Q: A tryptophan stands out on the helical face of the target, a response regulator transcription factor from a Chloroflexota bacterium. The binder is an antibody Fv, numbered sequentially along each chain.

Target: MVSFLQNWIGRSRSLALDTLTDREKQILILVAQGLSNTEIAKYLVISEKTVRNHITHILAKLGLSTRAELIATAWRNGWLTNL

Starting design: VH: QVQLPESGPRLVKPSETLSLTCSVSGESINNRNYRWTWIRQHPGKGLEWIGNIFSTGLTAYSPSLKTRLTISIDTSKNQFYLRLNSATAADTAVYYCARLYNGYDLELGGYKTSDVWGQGTTVTVSS VL: DIVMTQSPLSLPVTPGEPASISCRSSQSLLDSDGNTYLDWYLQKPGQSPQLLIYLASNRASGVPDRFSGSGSGTYFTLKISRVEAEDVGVYYCMQRLQFPYTFGQGTKVEIK

Structure prediction before any mutation:
């Protein structure tokens, strides 16, 4: 997990991404890989409500409206493609 | 056209390691819309999920196999792999690799993606 | 683990007639993201499985519109409006709400 986060941070910089917390970045990465909120919650050992709340905040900070937009934007901007 | 041929030894002796390769052709394995998956089907039985790997290296494993199981990916070779240690006769099955669709794709120019499965390879664990 | 139970396990059909297969999960497959993580597959004789329906009701690319999926929560249905000879095989439901992903036992559809 640590090396995955370090690679993501070092390769995908934008002003909008700088507003995300470390937890929000973790959730963004998992959402962009297509995990369900249930899968994300179990993986991070947090509640599904907490996952949903984080996704709402991520969308707001990035100026996006939907989960589908978030996934498409992450891949279009290369936020995950350095692997 | 996307294809996922499986390869590896078809006969494995008990206690040895079952090792398979899935070679992805027709597209990059680094694709957000898919989970790179191993699934098996025991003789005369239904389907059993073994595990996934994502292009980022993130893995998820079936709990019943987890202690013996490694799934890995090599994006430079466009391949992903199954390694199942300490094979037993209960591991005899047809093994499929698959690109499972995540269902979140915004339509990307004319090439609507769906699941693609390999043709399957039969692995027999026997003395 | 989420248990998936299909009914019927064997379904003889007459070409031209409708067919229906049901699938029940031991817990809700509705995620808080609004999606229902239930997929349908067909394994034709001698072939690998192929995706028919994803997220309960969406047809996969290239799947004829005679196939439709419906349901929510714990009960799901795959319908074939007019069965064709090429539709024979074993149909599986699968949940991918959470690991481990689990399949139903399969429904063998065959011409009677």
């Amino acid at each position: 997990m640590v090396s995955f986060l370090q690679n993501w941070i070092g390769r995908s910089r934008s002003l909008a991404l700088d507003t995300l917390t470390d937890r929000e970045k973790q959730i963004l990465i998992l959402v962009a890989q297509g995990l369900s909120n249930t899968e994300i919650a179990k993986y991070l050992v947090i509640s599904e409500k907490t996952v949903r709340n984080h996704i709402t905040h991520i969308l707001a900070k990035l100026g996006l409206s939907t989960r589908a937009e978030l996934i498409a934007t992450a891949w279009r901007n290369g936020w995950l493609t350095n692997l | 056209q996307v294809q996922l041929p499986e390869s590896g030894p078809r006969l494995v002796k008990p206690s040895e390691t079952l090792s398979l390769t899935c070679s992805v052709s027709g597209e990059s394995i680094n694709n957000r819309n898919y989970r790179w998956t191993w699934i098996r089907q025991h003789p005369g039985k239904g389907l059993e999920w073994i595990g996934n790997i994502f292009s980022t290296g993130l893995t998820a494993y079936s709990p019943s196999l987890k202690t013996r199981l490694t799934i890995s990916i090599d994006t430079s070779k466009n391949q992903f792999y199954l390694r199942l240690n300490s094979a037993t006769a209960a591991d005899t099955a047809v093994y499929y690799c698959a690109r499972l669709y995540n269902g979140y794709d915004l339509e990307l120019g004319g090439y609507k993606t769906s699941d693609v499965w390999g043709q399957g390879t039969t692995v027999t664990v026997s003395s | 683990d989420i248990v998936m139970t299909q009914s019927p396990l064997s379904l003889p059909v007459t070409p031209g007639e409708p067919a229906s297969i049901s699938c029940r999960s031991s817990q809700s497959l509705l995620d808080s993201d609004g999606n229902t993580y239930l997929d349908w597959y067909l394994q034709k004789p001698g072939q690998s499985p192929q995706l028919l329906i994803y997220l309960a009701s969406n047809r996969a690319s290239g799947v004829p519109d005679r196939f439709s999926g419906s349901g929510s929560g714990t009960y799901f249905t795959l319908k074939i409006s007019r069965v064709e000879a090429e539709d024979v095989g074993v149909y599986y439901c699968m949940q991918r709400l959470q690991f481990p992903y689990t399949f139903g036992q399969g429904t063998k559809v065959e011409i009677k």

How does it sit?

A: All structures and binding changes here are computed, not measured. The heavy chain meets target Trp75, Gln33 and Tyr43, while the light chain covers Ser36 to Glu39 and reaches Arg67. Each candidate is compared with the reference, the best design so far.

Q: Is the candidate with light p.Asp31Trp and p.Leu97Phe better, worse or the same?

A: Far worse, by prediction. Light Asp31 hydrogen-bonds to the backbone of target Asn37 and Thr38, while light Leu97 rests against Thr38. Aromatic rings may crowd this spot, but no reliable pose emerges to show it.

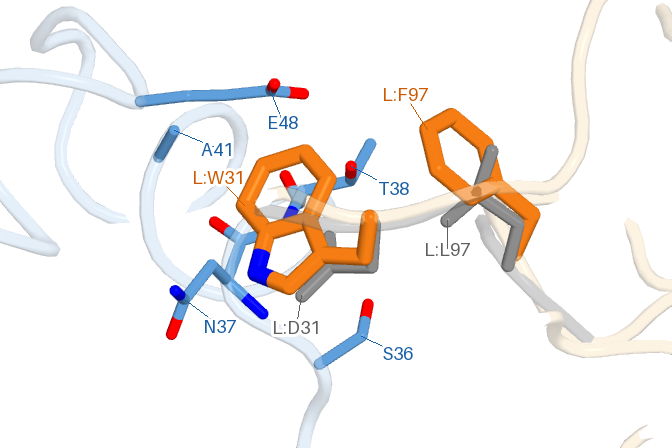
Light p.Asp31Trp and p.Leu97Phe overlaid on the reference pose near target Asn37 and Thr38, with old side chains gray, new ones orange and target residues blue. Only one of the repeated predictions is pictured each time, with dashes for its possible hydrogen bonds; the description keeps to bonds found in a majority of the models.

Q: With light p.Tyr37Phe and p.Tyr101Leu, would binding suffer?

A: No, it is predicted to hold steady, and the reference stays. Light 37 loses its contact with target Ser36, and light 101 its hydrogen bond to Glu39. The pose shifts, loosening light Asp31, but new contacts with target Gln33, Lys42 and Tyr43 may compensate.

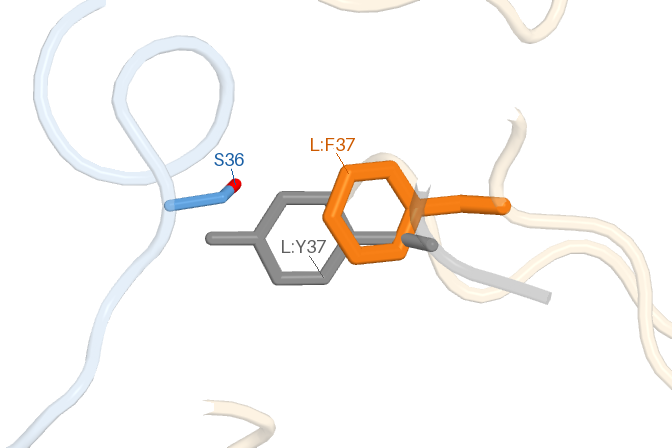
Light p.Tyr37Phe beside target Ser36.

Q: Do heavy p.Arg32Gln and p.Leu58Pro improve binding?

A: Yes, in the prediction, and this becomes the reference. Heavy Arg32 lies against target Trp75, and heavy Leu58 against Tyr43; their replacements only graze those areas. Lighter contacts do not explain the gain, and neither substitution can be credited alone.

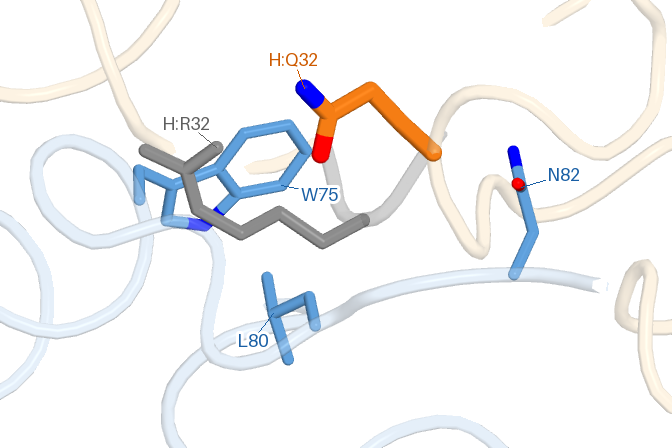
Heavy p.Arg32Gln near target Trp75, Leu80 and Asn82, with the old binder overlaid on the new pose.

Q: Do heavy p.Gly103His and light p.Ser32Ala weaken or strengthen the grip?

A: They weaken the predicted grip greatly, leaving the pose uncertain. Alanine lacks the hydroxyl with which light Ser32 bonds to target Asn37. Heavy Gly103 has no lasting contact, though its flexibility may serve the loop.

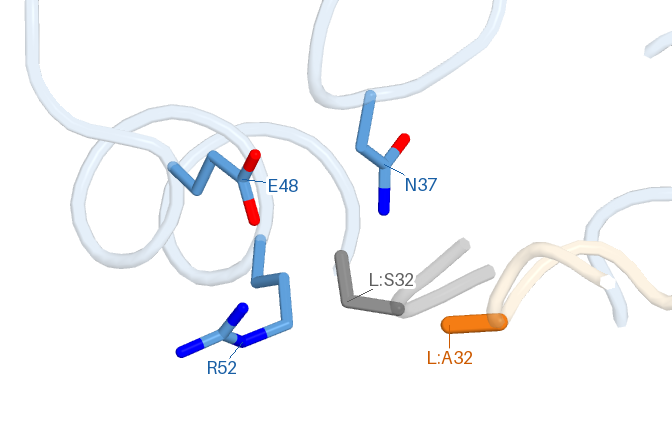
Light p.Ser32Ala near target Asn37, Glu48 and Arg52.

Q: How does light p.Ser32Ala with p.Leu97Val compare with the reference?

A: Predicted binding is much worse, with no dependable pose. The hydroxyl for target Asn37 is again missing, and valine is shorter than the leucine touching Thr38. Suspicion falls on the shared alanine, without proof.

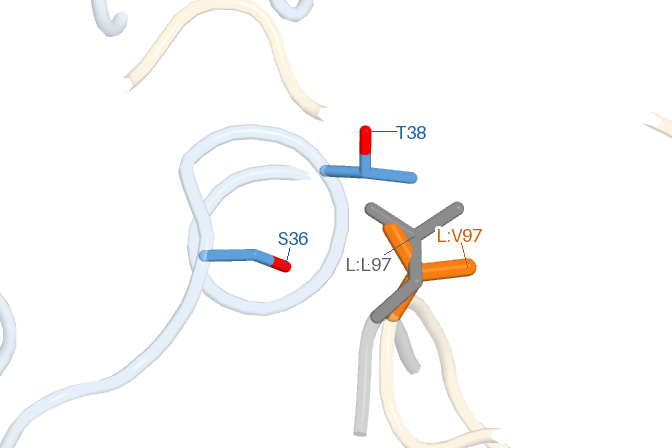
Light p.Leu97Val beside target Ser36 and Thr38.

Q: Would heavy p.Gln32Leu and light p.Ser32Lys hurt binding?

A: Yes, severely, according to the model, which cannot place this candidate reliably. Heavy Gln32 only brushes target Trp75, Leu80 and Asn82, whereas light Ser32 bonds to Asn37. Lysine, like alanine, may fail to supply that short polar link.

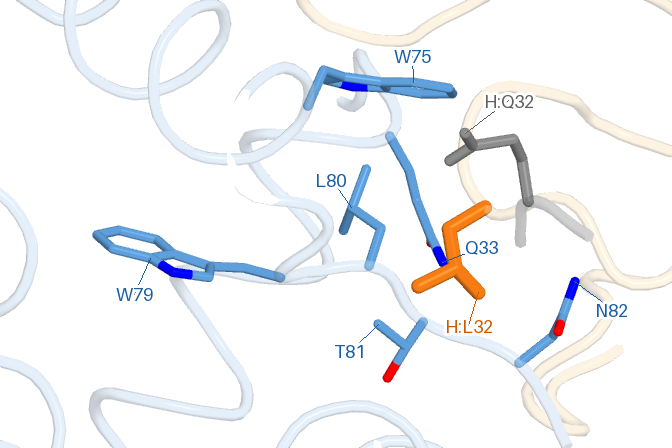
Heavy p.Gln32Leu overlaid on the reference pose near target Trp75 and Leu80.

Q: Is binding improved by heavy p.Thr56Gly and light p.Leu97Ser?

A: No, it is predicted to worsen. Heavy 56 loses its contact with target Phe4. Light Ser97 keeps the backbone hydrogen bond to Ser36 but gives up leucine's packing against Thr38, and light Arg96 releases Gly34. The smaller residues probably leave gaps.

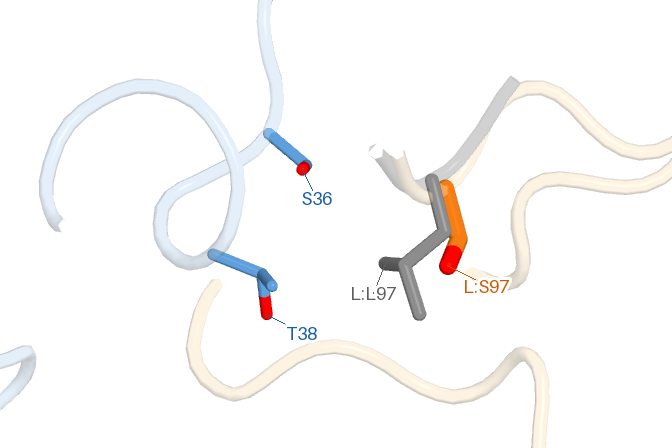
Light p.Leu97Ser beside target Ser36 and Thr38.

Q: Is the grip stronger or weaker with heavy p.Asn30Gln and light p.Asp33Glu?

A: Far weaker, as computed, and the pose is unresolved. Heavy Asn30 has no stable contact, but light Asp33 forms a salt bridge with target Arg67. Glutamate keeps the charge and adds a carbon, so reach may matter.

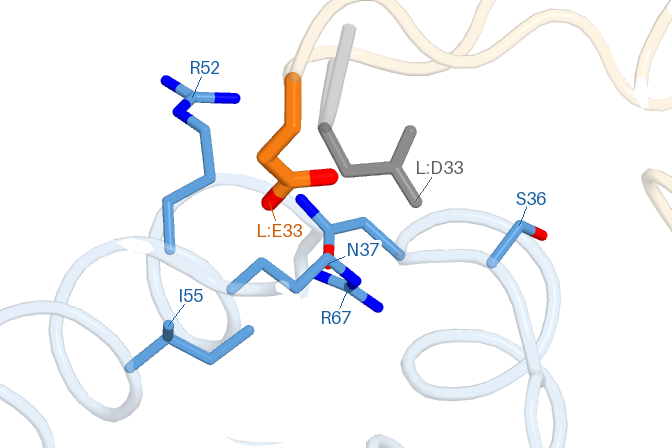
Light p.Asp33Glu overlaid on the reference pose near target Arg52 and Arg67.

Q: Are heavy p.Tyr104Met and light p.Tyr101Asp better, worse or the same?

A: Much worse in the model, with no trustworthy pose. Heavy Tyr104 lies against target Ile71, Ala72 and Trp75, a surface suited to a broad ring. Light Tyr101 bonds to Glu39. Leucine there is tolerated in the earlier pair, but aspartate could repel that glutamate.

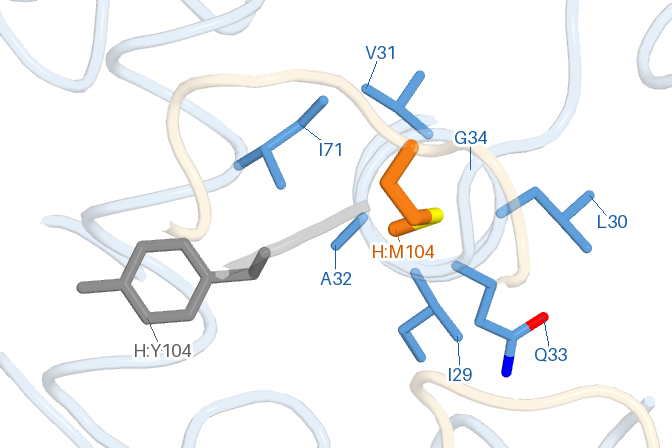
Heavy p.Tyr104Met overlaid on the reference pose near target Ala32, Gln33 and Ile71.

Q: With heavy p.Tyr34Arg and light p.Asp31Gly, would binding suffer?

A: Yes, a large loss is predicted, and placement is uncertain. The ring of heavy Tyr34 no longer exists to meet target Trp75, and glycine has no carboxylate to accept hydrogen bonds from Asn37 and Thr38. Either could be responsible.

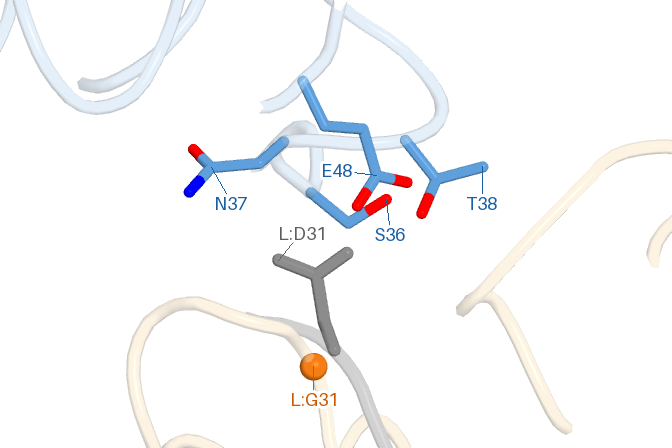
Light p.Asp31Gly near target Asn37, Thr38 and Glu48.

Q: Do heavy p.Tyr101Phe and p.Leu106Pro improve binding?

A: Yes, greatly, by prediction, making this the reference. Neither old residue holds a lasting contact in the preceding reference; heavy Phe101 merely skims target Gln33, and heavy Pro106 has no persistent partner. Elsewhere, heavy Asn33 gains Ile29, heavy Phe54 gains Tyr43, and light Phe99 bonds to Lys42 through backbone. The pair may act indirectly by reshaping or stiffening heavy CDR3.

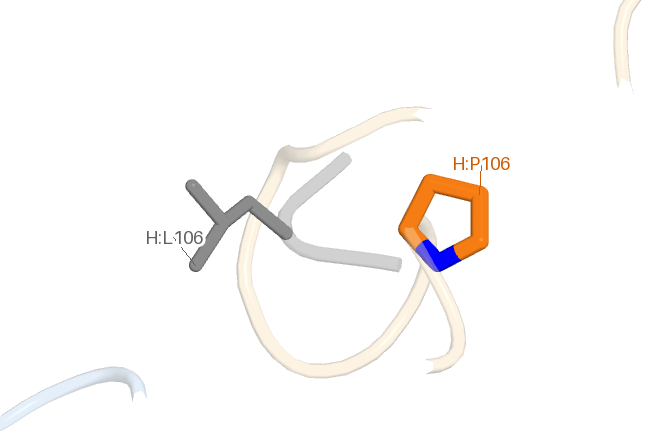
Heavy p.Leu106Pro, with no target residue close enough to draw.

Q: Do heavy p.Asn33Asp and p.Leu108Phe weaken or strengthen the grip?

A: They weaken it sharply in the model. Heavy 33 moves from target Ile29 to Trp75, heavy 108 loses Ala72, and light Phe99 sheds contacts with Glu39 and Lys42. Added charge and bulk may fit this largely nonpolar patch poorly.

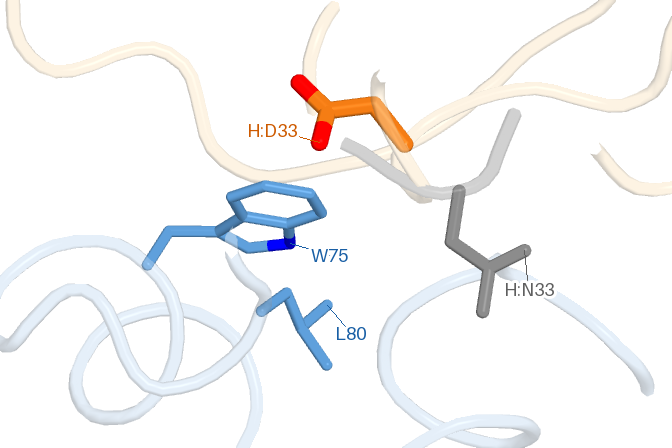
Heavy p.Asn33Asp near target Trp75 and Leu80, with the old binder overlaid on the new pose.

Q: Where does heavy p.Gln32Phe with p.Asn102Leu stand against the reference?

A: Far below it, by prediction. In this reference, heavy Gln32 hydrogen-bonds to target Gln33 and Thr81 and touches Trp75; phenylalanine just rests against Leu80 and Thr81. Heavy Asn102 fits against Gln33 and Trp75 and pairs backbones with Gly34, while leucine hardly engages. New packing elsewhere apparently cannot replace these links.

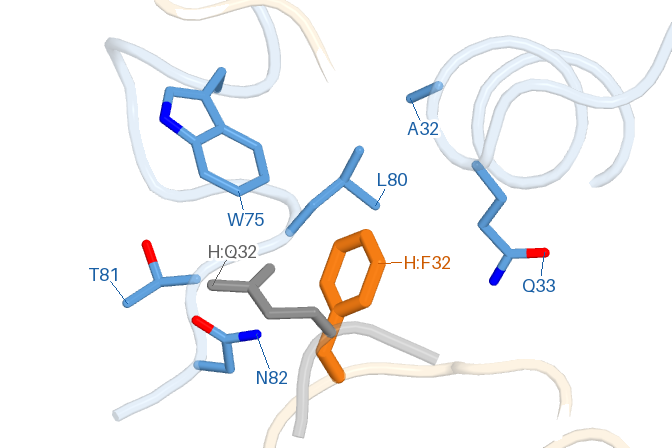
Heavy p.Gln32Phe near target Trp75, Leu80 and Thr81.

Q: Would heavy p.Phe54Tyr and light p.Asp31Glu hurt binding?

A: Yes, badly, as modelled, and no firm pose remains. Heavy Phe54 nestles among target Leu30, Gln33, Leu35 and Tyr43, where a hydroxyl may not fit. At light 31, glutamate, like tryptophan and glycine, may miss aspartate's bonds to Asn37 and Thr38.

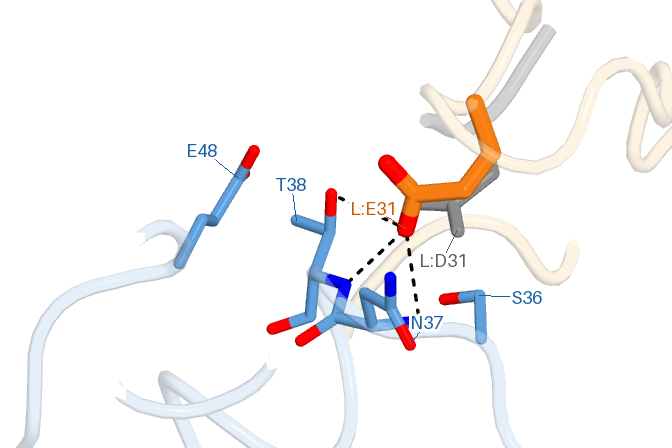
Light p.Asp31Glu near target Asn37, Thr38 and Glu48.

Q: Is binding improved by heavy p.Tyr34Met and light p.Asp33Tyr?

A: No, it is predicted to fall steeply, with the pose in doubt. The pair removes both an aromatic partner for target Trp75 and the acid that pairs with Arg67.

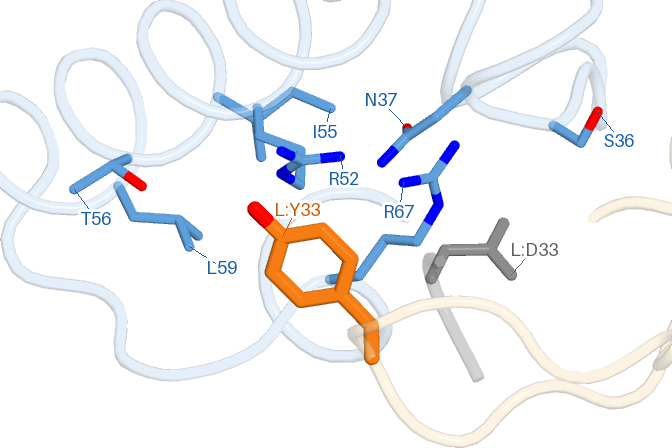
Light p.Asp33Tyr near target Arg52, Ile55 and Arg67.

Q: Is the grip stronger or weaker with heavy p.Asn102Ser and light p.Asp33Arg?

A: Much weaker, as computed, again without a reliable pose. Serine offers less surface to target Gln33 and Trp75, and arginine would face Arg67 with a like charge instead of a salt bridge.

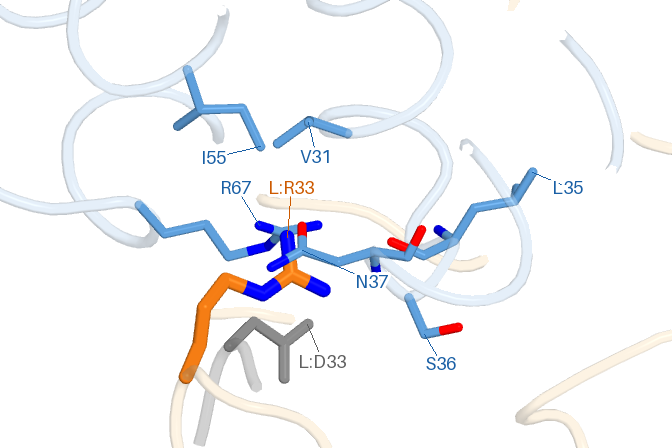
Light p.Asp33Arg overlaid on the reference pose near target Ile55 and Arg67.

Q: Which design is best overall?

A: The one carrying heavy p.Arg32Gln, p.Leu58Pro, p.Tyr101Phe and p.Leu106Pro. It is predicted to bind far better than the start, with a confidently modelled interface.

Final design: VH: QVQLPESGPRLVKPSETLSLTCSVSGESINNQNYRWTWIRQHPGKGLEWIGNIFSTGPTAYSPSLKTRLTISIDTSKNQFYLRLNSATAADTAVYYCARLFNGYDPELGGYKTSDVWGQGTTVTVSS VL: DIVMTQSPLSLPVTPGEPASISCRSSQSLLDSDGNTYLDWYLQKPGQSPQLLIYLASNRASGVPDRFSGSGSGTYFTLKISRVEAEDVGVYYCMQRLQFPYTFGQGTKVEIK

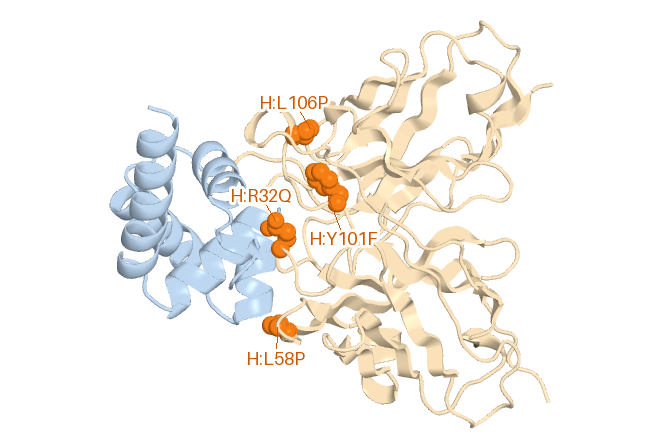
The final complex, target pale blue and binder pale orange, with side chains that differ from the start as orange spheres.

Q: What does this target want from a binder?

A: Substitutions come in pairs, so preferences at single positions are inferred. On the light chain, the predictions favor short polar residues: Asp31 for target Asn37 and Thr38, Ser32 for Asn37 and Glu48, and Asp33 for Arg67. Light Leu97 covers Thr38, and light Phe99 spans Glu39, Lys42 and Tyr43.

On the heavy chain, they favor the rings of Tyr34 and Tyr104 against target Trp75, Phe54 by Leu35 and Tyr43, Leu108 against Ala72, and neutral amides at 32, 33 and 102. Heavy Phe101 with Pro106 is favored despite little direct contact.

They disfavor lengthening or removing the light aspartates, losing the light Ser32 hydroxyl, resizing light Leu97, stripping the rings around target Trp75, and placing like charges opposite target Glu39 or Arg67.